# Editing a minibinder against a cyanobacterial PemK family protein

The target is a PemK family protein from Cyanophyceae.

Target sequence: MKLKKGNIVLAEFPFTDLSQKKLRPALVLWASSTIDEITICFISSQNVTSLSLDEFALNASDPEFYSTGLRVSSKVRVTRIVTLEQRLIVRRLGELGNF

Starting binder: GEEEEEYDADDDDDDEEEESRNREAIREALKILLGFSERMLPRLKKKLKKNPSPKLKKMIKSLEEEKERLKKMLKELYENQ

Folding the sequences together gives this model.
């Protein structure tokens, strides 16, 4: 799976007990071509009507929402940045805007 | 690359590099979101004109406010350097 900036993905995030893993949607900011790493910021469906300064809404009624692959209204948390091994990206859901 | 000395890997330069990279990452996220907003607004306004709705009016107003916030944050990230 080839990932690039603007893709929306499901990323694996382990719980504390490690017997369960949580899949979280995320926006790809860039993917390394030389090492197996990807930099993302998280997307949340919690409290989408109450946005912090660093949060931006993606509404299900937006014309391009279909292209994101998200199932419910969500928010992008632009300061919640993580660099992960690309193997932790389970699936590409879609993209935010066309290139 | 090989990393043999743990103390060298924990230098302050690494912390400064991560902070700079985070600012660039935030800038990229804001640019992506701004582009999305700029493409959606004309389509929503066209939809409102064809089929007026209080709900759609609120969505457009909210998106316009979000777009202005995105532009302000991008400008501040560039100017406060």
């Amino acid at each position: 799976m080839k990932l690039k900036k603007g893709n929306i993905v499901l990323a694996e995030f382990p719980f504390t007990d490690l017997s369960q893993k949580k899949l979280r949607p995320a926006l790809v900011l860039w993917a390394s071509s030389t090492i197996d790493e990807i930099t993302i910021c998280f997307i949340s469906s919690q409290n989408v009507t109450s946005l912090s300064l660093d949060e931006f809404a993606l509404n299900a009624s937006d014309p391009e929402f279909y292209s994101t692959g998200l199932r419910v209204s969500s928010k992008v948390r632009v300061t919640r940045i993580v660099t992960l091994e690309q193997r932790l990206i389970v699936r590409r859901l879609g993209e935010l805007g066309n290139f | 690359g090989e990393e043999e000395e743990e103390y060298d890997a924990d230098d302050d330069d690494d912390d400064e590099e991560e902070e700079s990279r985070n600012r660039e990452a935030i800038r990229e996220a804001l640019k992506i979101l701004l582009g999305f907003s700029e493409r959606m607004l004309p389509r929503l306004k066209k939809k409102l004109k064809k089929n007026p709705s209080p709900k759609l009016k609120k969505m457009i107003k909210s998106l316009e406010e979000e777009k202005e916030r995105l532009k302000k944050m991008l400008k501040e990230l560039y100017e406060n350097q």

All structures and binding outcomes here are computed predictions, and none has been measured.

## Around target Phe56 and Leu58

The first mutant combines E24R and E66L, and it scores far below the starting design, our initial reference. Binder Glu24, on helix 1, only grazes target Trp30. Glu66, on helix 2, rests against target Phe56 and hydrogen-bonds to the backbone of target Ala57. Leucine cannot make that bond, which may matter, but the mutant has no reliable predicted structure to check.

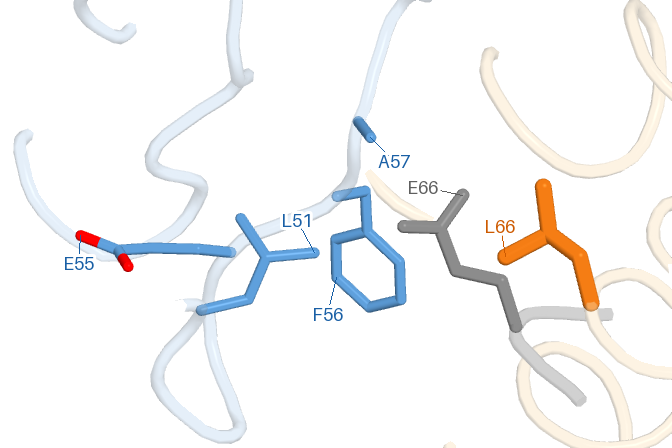
The E66L edit near target Phe56 and Ala57, with the old side chain gray, the new one orange and target residues blue. Throughout, dashed lines are the polar contacts of just the one model drawn; the discussion ignores those that don't recur across predictions.

With E66A and L70V, predicted affinity falls. Both smaller side chains still touch target Phe56, but Ala66 has no bond to target Ala57. The binder shifts: its Phe36 reaches target Phe56, while its Leu30 and Arg69 lose that ring. Shrinking two neighbours on helix 2 probably loosens the fit here.

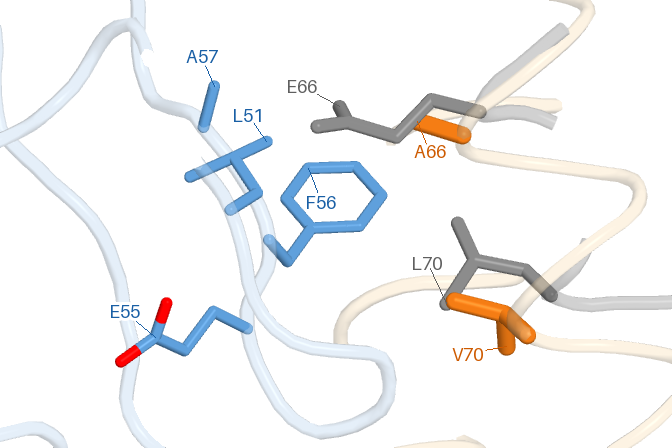
E66A and L70V beside target Glu55, Phe56 and Ala57.

F36Y plus R69L leaves predicted binding about level. On helix 1, Tyr36 keeps the phenylalanine's contacts with target Leu58 and Leu96, and trades target Glu64 for a hydrogen bond to target Asp62. On helix 2, Leu69 still touches target Phe56 but lacks the arginine's bonds to the backbone of target Leu53 and Glu55. The binder moves, and its Glu66 lets go of target Ala57. Gains and losses may cancel, and the reference stays.

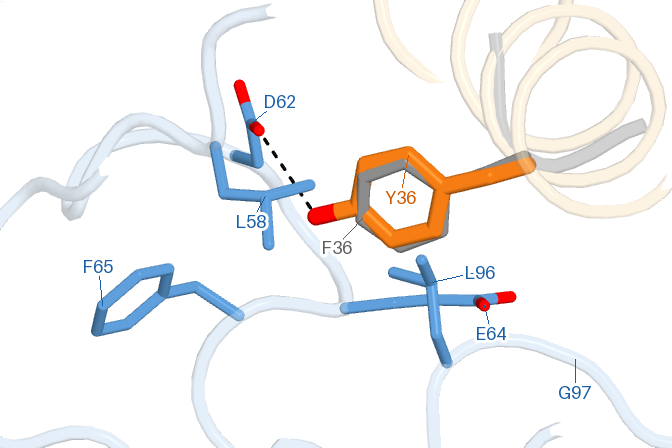
F36Y among target Leu58, Asp62, Glu64 and Leu96.

Pairing L33Y with R69W is predicted to diminish binding sharply. Binder Leu33 normally sits in a hydrophobic patch formed by target Phe56, Val76 and Leu96, where tyrosine would need room for a ring and a partner for its hydroxyl. Tryptophan also replaces the flexible Arg69 with rigid bulk. No trustworthy binding mode emerges, so crowding is only a guess.

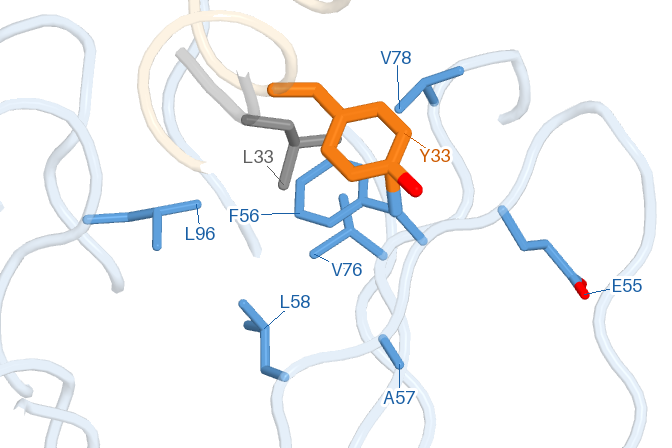
L33Y near target Phe56, Val76 and Leu96.

The mutant carrying E66D and R69P scores about even with the reference and is not kept. The shorter Asp66 makes no consistent target contact, and Pro69, a residue that usually disrupts helices, just brushes target Phe56. The binder settles differently, with its Glu6 forming a salt bridge to target Arg91 and its Tyr7 meeting target Leu10 and Pro25. These distant contacts may compensate, so this is weak evidence that helix 2 is dispensable.

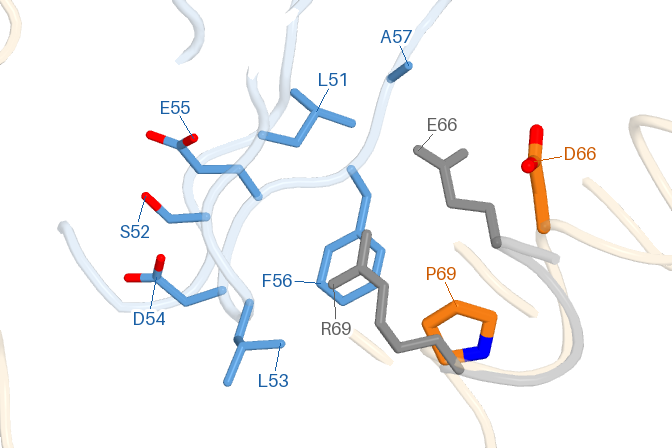
E66D and R69P beside the target stretch from Leu51 to Ala57.

I26M with E66Q comes out ahead in the prediction and becomes the reference. Met26, on helix 1, touches target Val78 and Thr79 just as isoleucine does. Gln66 keeps both the contact with target Phe56 and the backbone bond to target Ala57. Glutamine offers glutamate's reach without its charge, which may suit a site near target Glu55. The contacts change too little to say which edit helps.

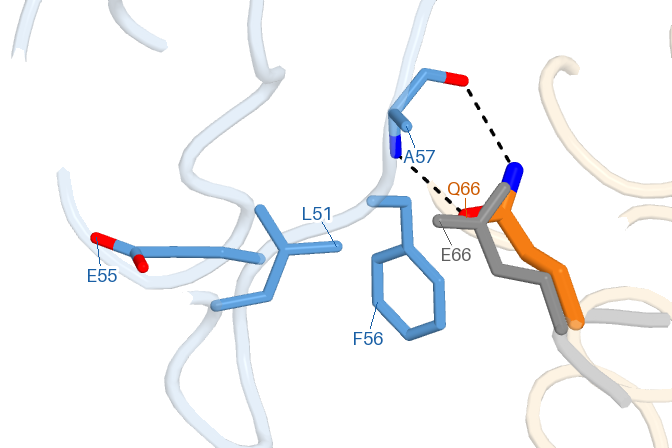
E66Q next to target Glu55, Phe56 and Ala57.

## Along helix 1 and the adjoining face of helix 2

Predicted affinity rises when N22F and E28T are added, and both carry forward into the new reference. Binder Asn22 hardly reaches target Ile81, whereas Phe22 lies against it and target Thr79. Thr28 gives up the glutamate's salt bridge with target Lys5 and touches target Leu29 instead. Extra hydrophobic contact plausibly outweighs the lost charge pair, though neither edit is tested alone.

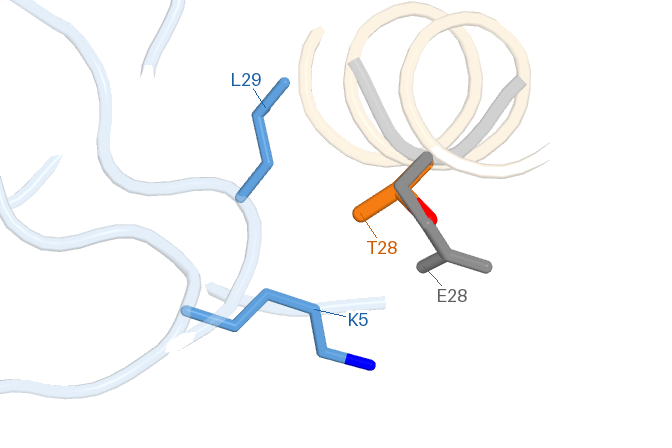
E28T with target Lys5 and Leu29.

L33F together with L70I lands far behind in the prediction. Phe33 adds target Leu58 and Leu96 to the leucine's contacts with target Phe56 and Val76, and Ile70 stays on target Phe56. Their neighbours give ground, however: binder Leu30 loses target Val78, binder Phe36 loses target Glu64, and binder Gln66 no longer nestles against target Ala57. As with tyrosine, a ring at position 33 may be too large, touching more while displacing the residues around it.

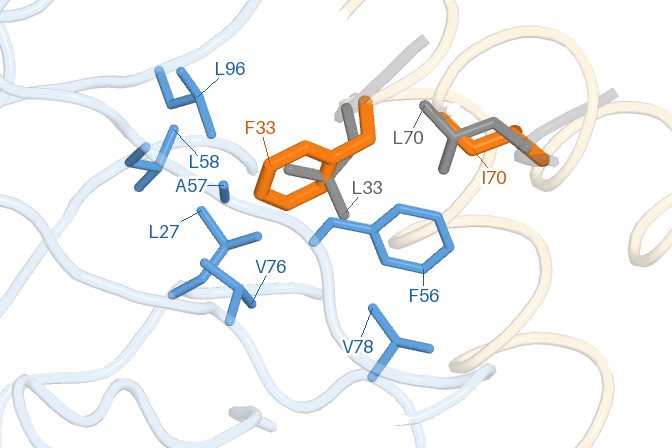
L33F and L70I around target Phe56, Leu58, Val76 and Leu96.

The next mutant, A25V with L70I, scores below the reference. Binder Ala25 touches target Ile81, and valine extends that to target Leu29 and Thr39, while Ile70 again sits on target Phe56. The contacts do not explain the decline. Both residues branch at the beta carbon, which helices tend to disfavor. Since the previous mutant shares L70I and falls further, L33F looks costlier than A25V.

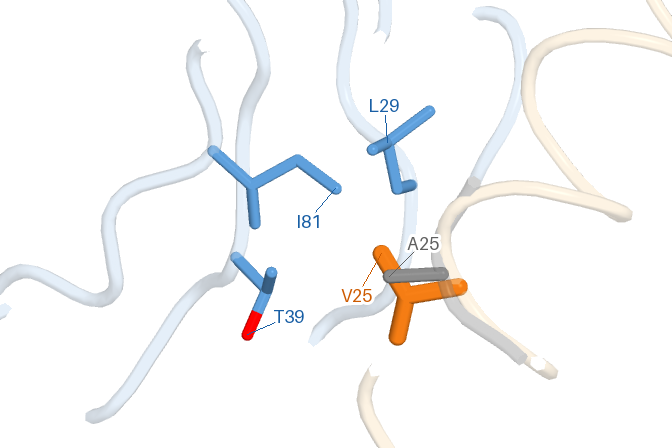
A25V facing target Leu29, Thr39 and Ile81.

Combining F36L and R69L makes predicted affinity fall steeply. Leu36 only skims target Leu58, Glu64 and Leu96, which the phenylalanine contacts fully. Leu69 touches target Leu53 and Phe56 but loses the arginine's backbone bonds. R69L makes little difference earlier alongside Tyr36, albeit in another background, so suspicion falls on the missing ring.

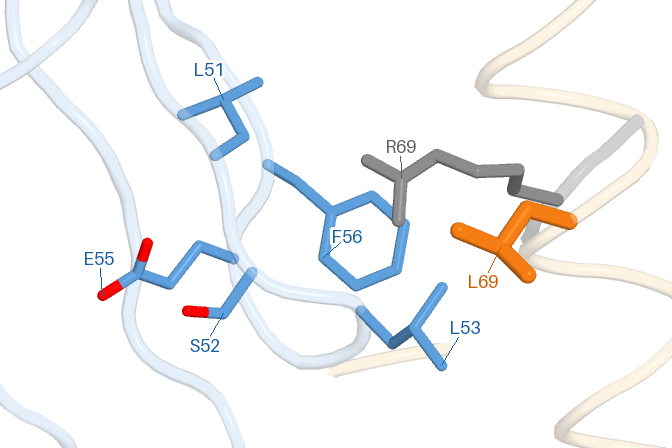
R69L near target Leu53, Glu55 and Phe56.

R39H and M59F together are predicted to diminish binding. Binder Arg39, on helix 1, forms a salt bridge with target Glu64 and a hydrogen bond to the backbone of target Leu96. Histidine, shorter and mostly neutral, still touches target Glu64 and Phe99 but makes neither bond. On helix 2, Phe59 swaps the methionine's contact with target Ser61 for target Asn59 and Asp62. The lost arginine bonds are a likely cause, though placing a ring against polar residues could contribute.

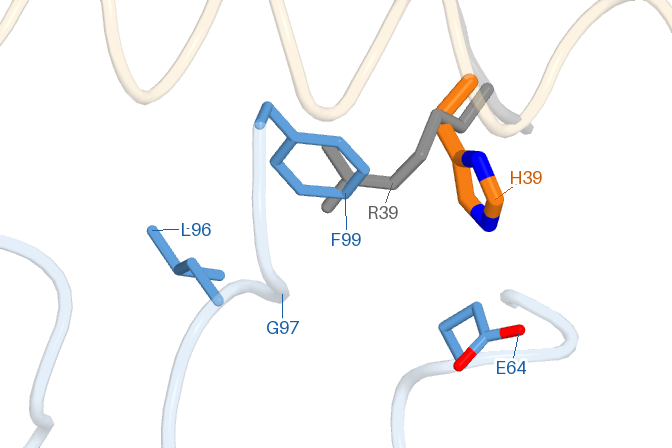
R39H beside target Glu64, Leu96 and Phe99.

## Around target Lys5, Asp62 and Leu96

I32L with R69Y comes out behind in the prediction. Binder Ile32 lies on target Leu27 and Leu96, while leucine keeps Leu27 and exchanges Leu96 for target Lys5 and Gly6. Tyr69 retains the backbone bond to target Leu53 but not the one to target Glu55, and binder Gln66 loses some contact with target Ala57. Either small rearrangement could be responsible.

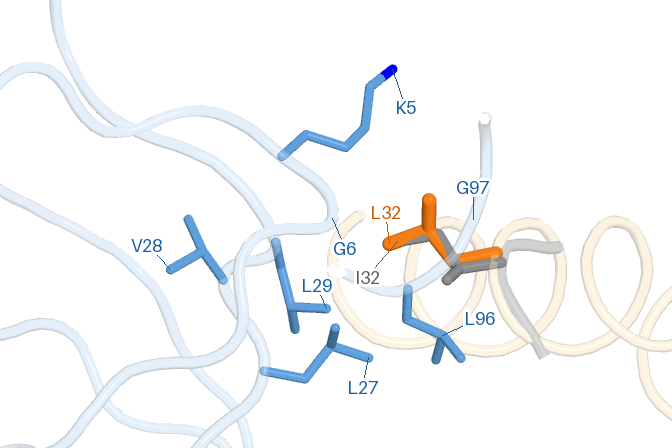
I32L among target Lys5, Gly6, Leu27 and Leu96.

The I32Y and Q66I mutant scores far below the reference. Its predicted structure is too uncertain to show where Tyr32 sits. Isoleucine at position 66 cannot reproduce the glutamine's bond to target Ala57, and the result echoes the leucine and alanine mutants. That pattern suggests a preference for a polar side chain there, without clearing Tyr32.

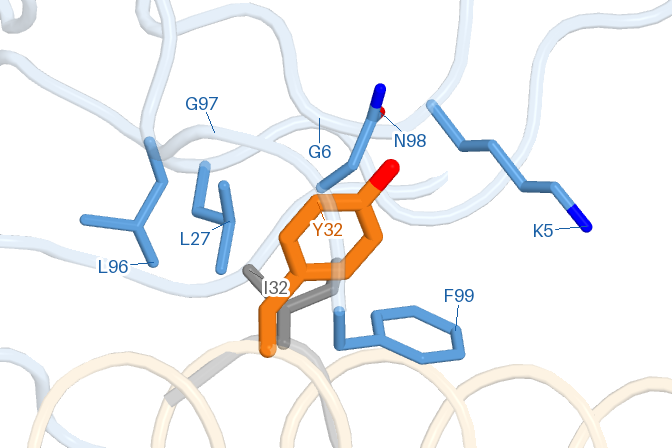
I32Y near target Lys5, Gly6, Leu27 and Leu96.

For L30F plus F36L, predicted affinity drops a long way. Phe30 touches the same target residues as the leucine it replaces, Phe56 and Val78. Leu36 once more makes only glancing contact with target Leu58, Glu64 and Leu96. Seeing this with different partner edits strengthens the inference that leucine underfills the site.

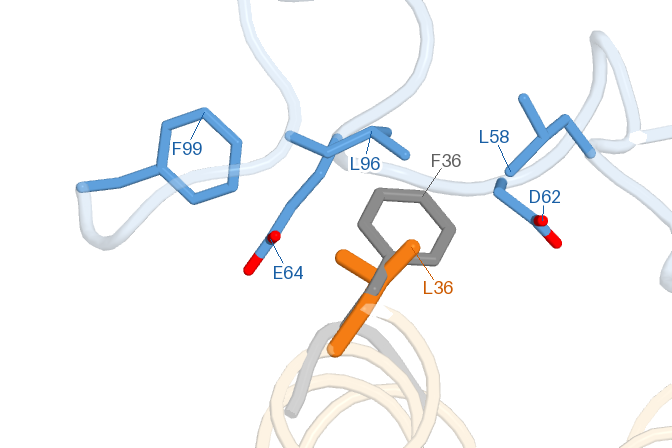
F36L opposite target Leu58, Glu64 and Leu96.

I32Y paired with F36W is predicted to boost binding, and this mutant becomes the reference. Tyr32 leaves target Leu27, hydrogen-bonds to the backbone of target Lys5, and spreads across target Gly6, Leu96, Gly97 and Phe99. Trp36 keeps the phenylalanine's contacts, reaches target Phe65 and Thr68, and hydrogen-bonds to target Asp62. Binder Arg39 also gains a bond to the backbone of target Asn98.

Large rings with a hydrogen-bond donor seem well suited to hydrophobic patches edged by polar groups. Because Tyr32 is accommodated here, Q66I becomes the likelier reason for the large drop when those two are combined.

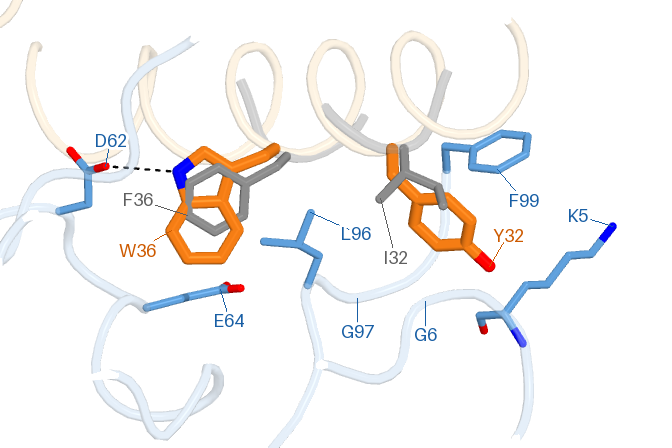
I32Y and F36W with target Lys5, Asp62, Glu64, Leu96 and Phe99.

A25H with the reversion Y32I leaves predicted affinity essentially unchanged, so the reference holds. His25 keeps the alanine's contact with target Ile81 and trades target Leu29 for target Trp30 and Thr39. Ile32 returns to target Leu27 and loses the bond to target Lys5, while binder Arg39 loses its salt bridge to target Glu64. The tie hints that Trp36 matters more than Tyr32, although His25 could be making up for a loss.

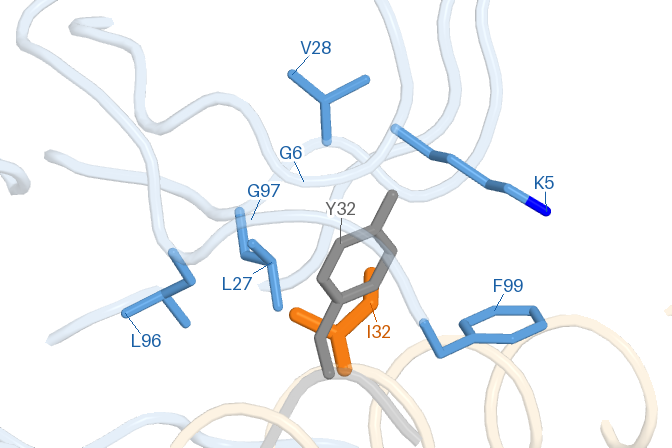
Y32I near target Lys5, Gly6, Leu27 and Leu96.

## The whole interface

The best design overall carries N22F, I26M, E28T, I32Y, F36W and E66Q. It scores far above the starting binder, and its interface is predicted with confidence.

Final binder: GEEEEEYDADDDDDDEEEESRFREAMRTALKYLLGWSERMLPRLKKKLKKNPSPKLKKMIKSLEEQKERLKKMLKELYENQ

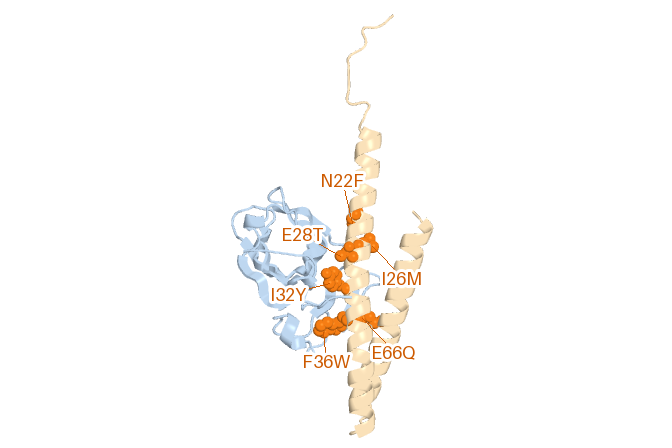
The final complex, with the target pale blue, the binder pale orange and the side chains that differ from the start as orange spheres.

Since edits always come in pairs, preferences at single positions remain inferences. The predictions favor a hydrophobic face on helix 1, with binder Phe22 on target Ile81, Met26 on target Val78 and Thr79, and Leu30 and Leu33 against target Phe56. The small, uncharged Thr28 suits the spot beside target Leu29. Binder position 36 appears to want an aromatic ring, preferably tryptophan, which spans target Leu58 and Leu96 and bonds to target Asp62. Position 32 accepts tyrosine or isoleucine.

Around that core, the predictions favor long polar side chains: binder Arg39 for target Glu64, and Gln66 for the backbone of target Ala57. Arg69 bonds to the backbone of target Leu53 and Glu55, and no replacement appears in a mutant that comes out ahead, though some tie. Binder Leu70 and Met73 complete the cover over target Phe56.

The binder substitutions that the predictions argue against are aromatic rings at 33, leucine at 36, nonpolar residues at 66 and, more tentatively, beta-branched residues at 70 and histidine at 39.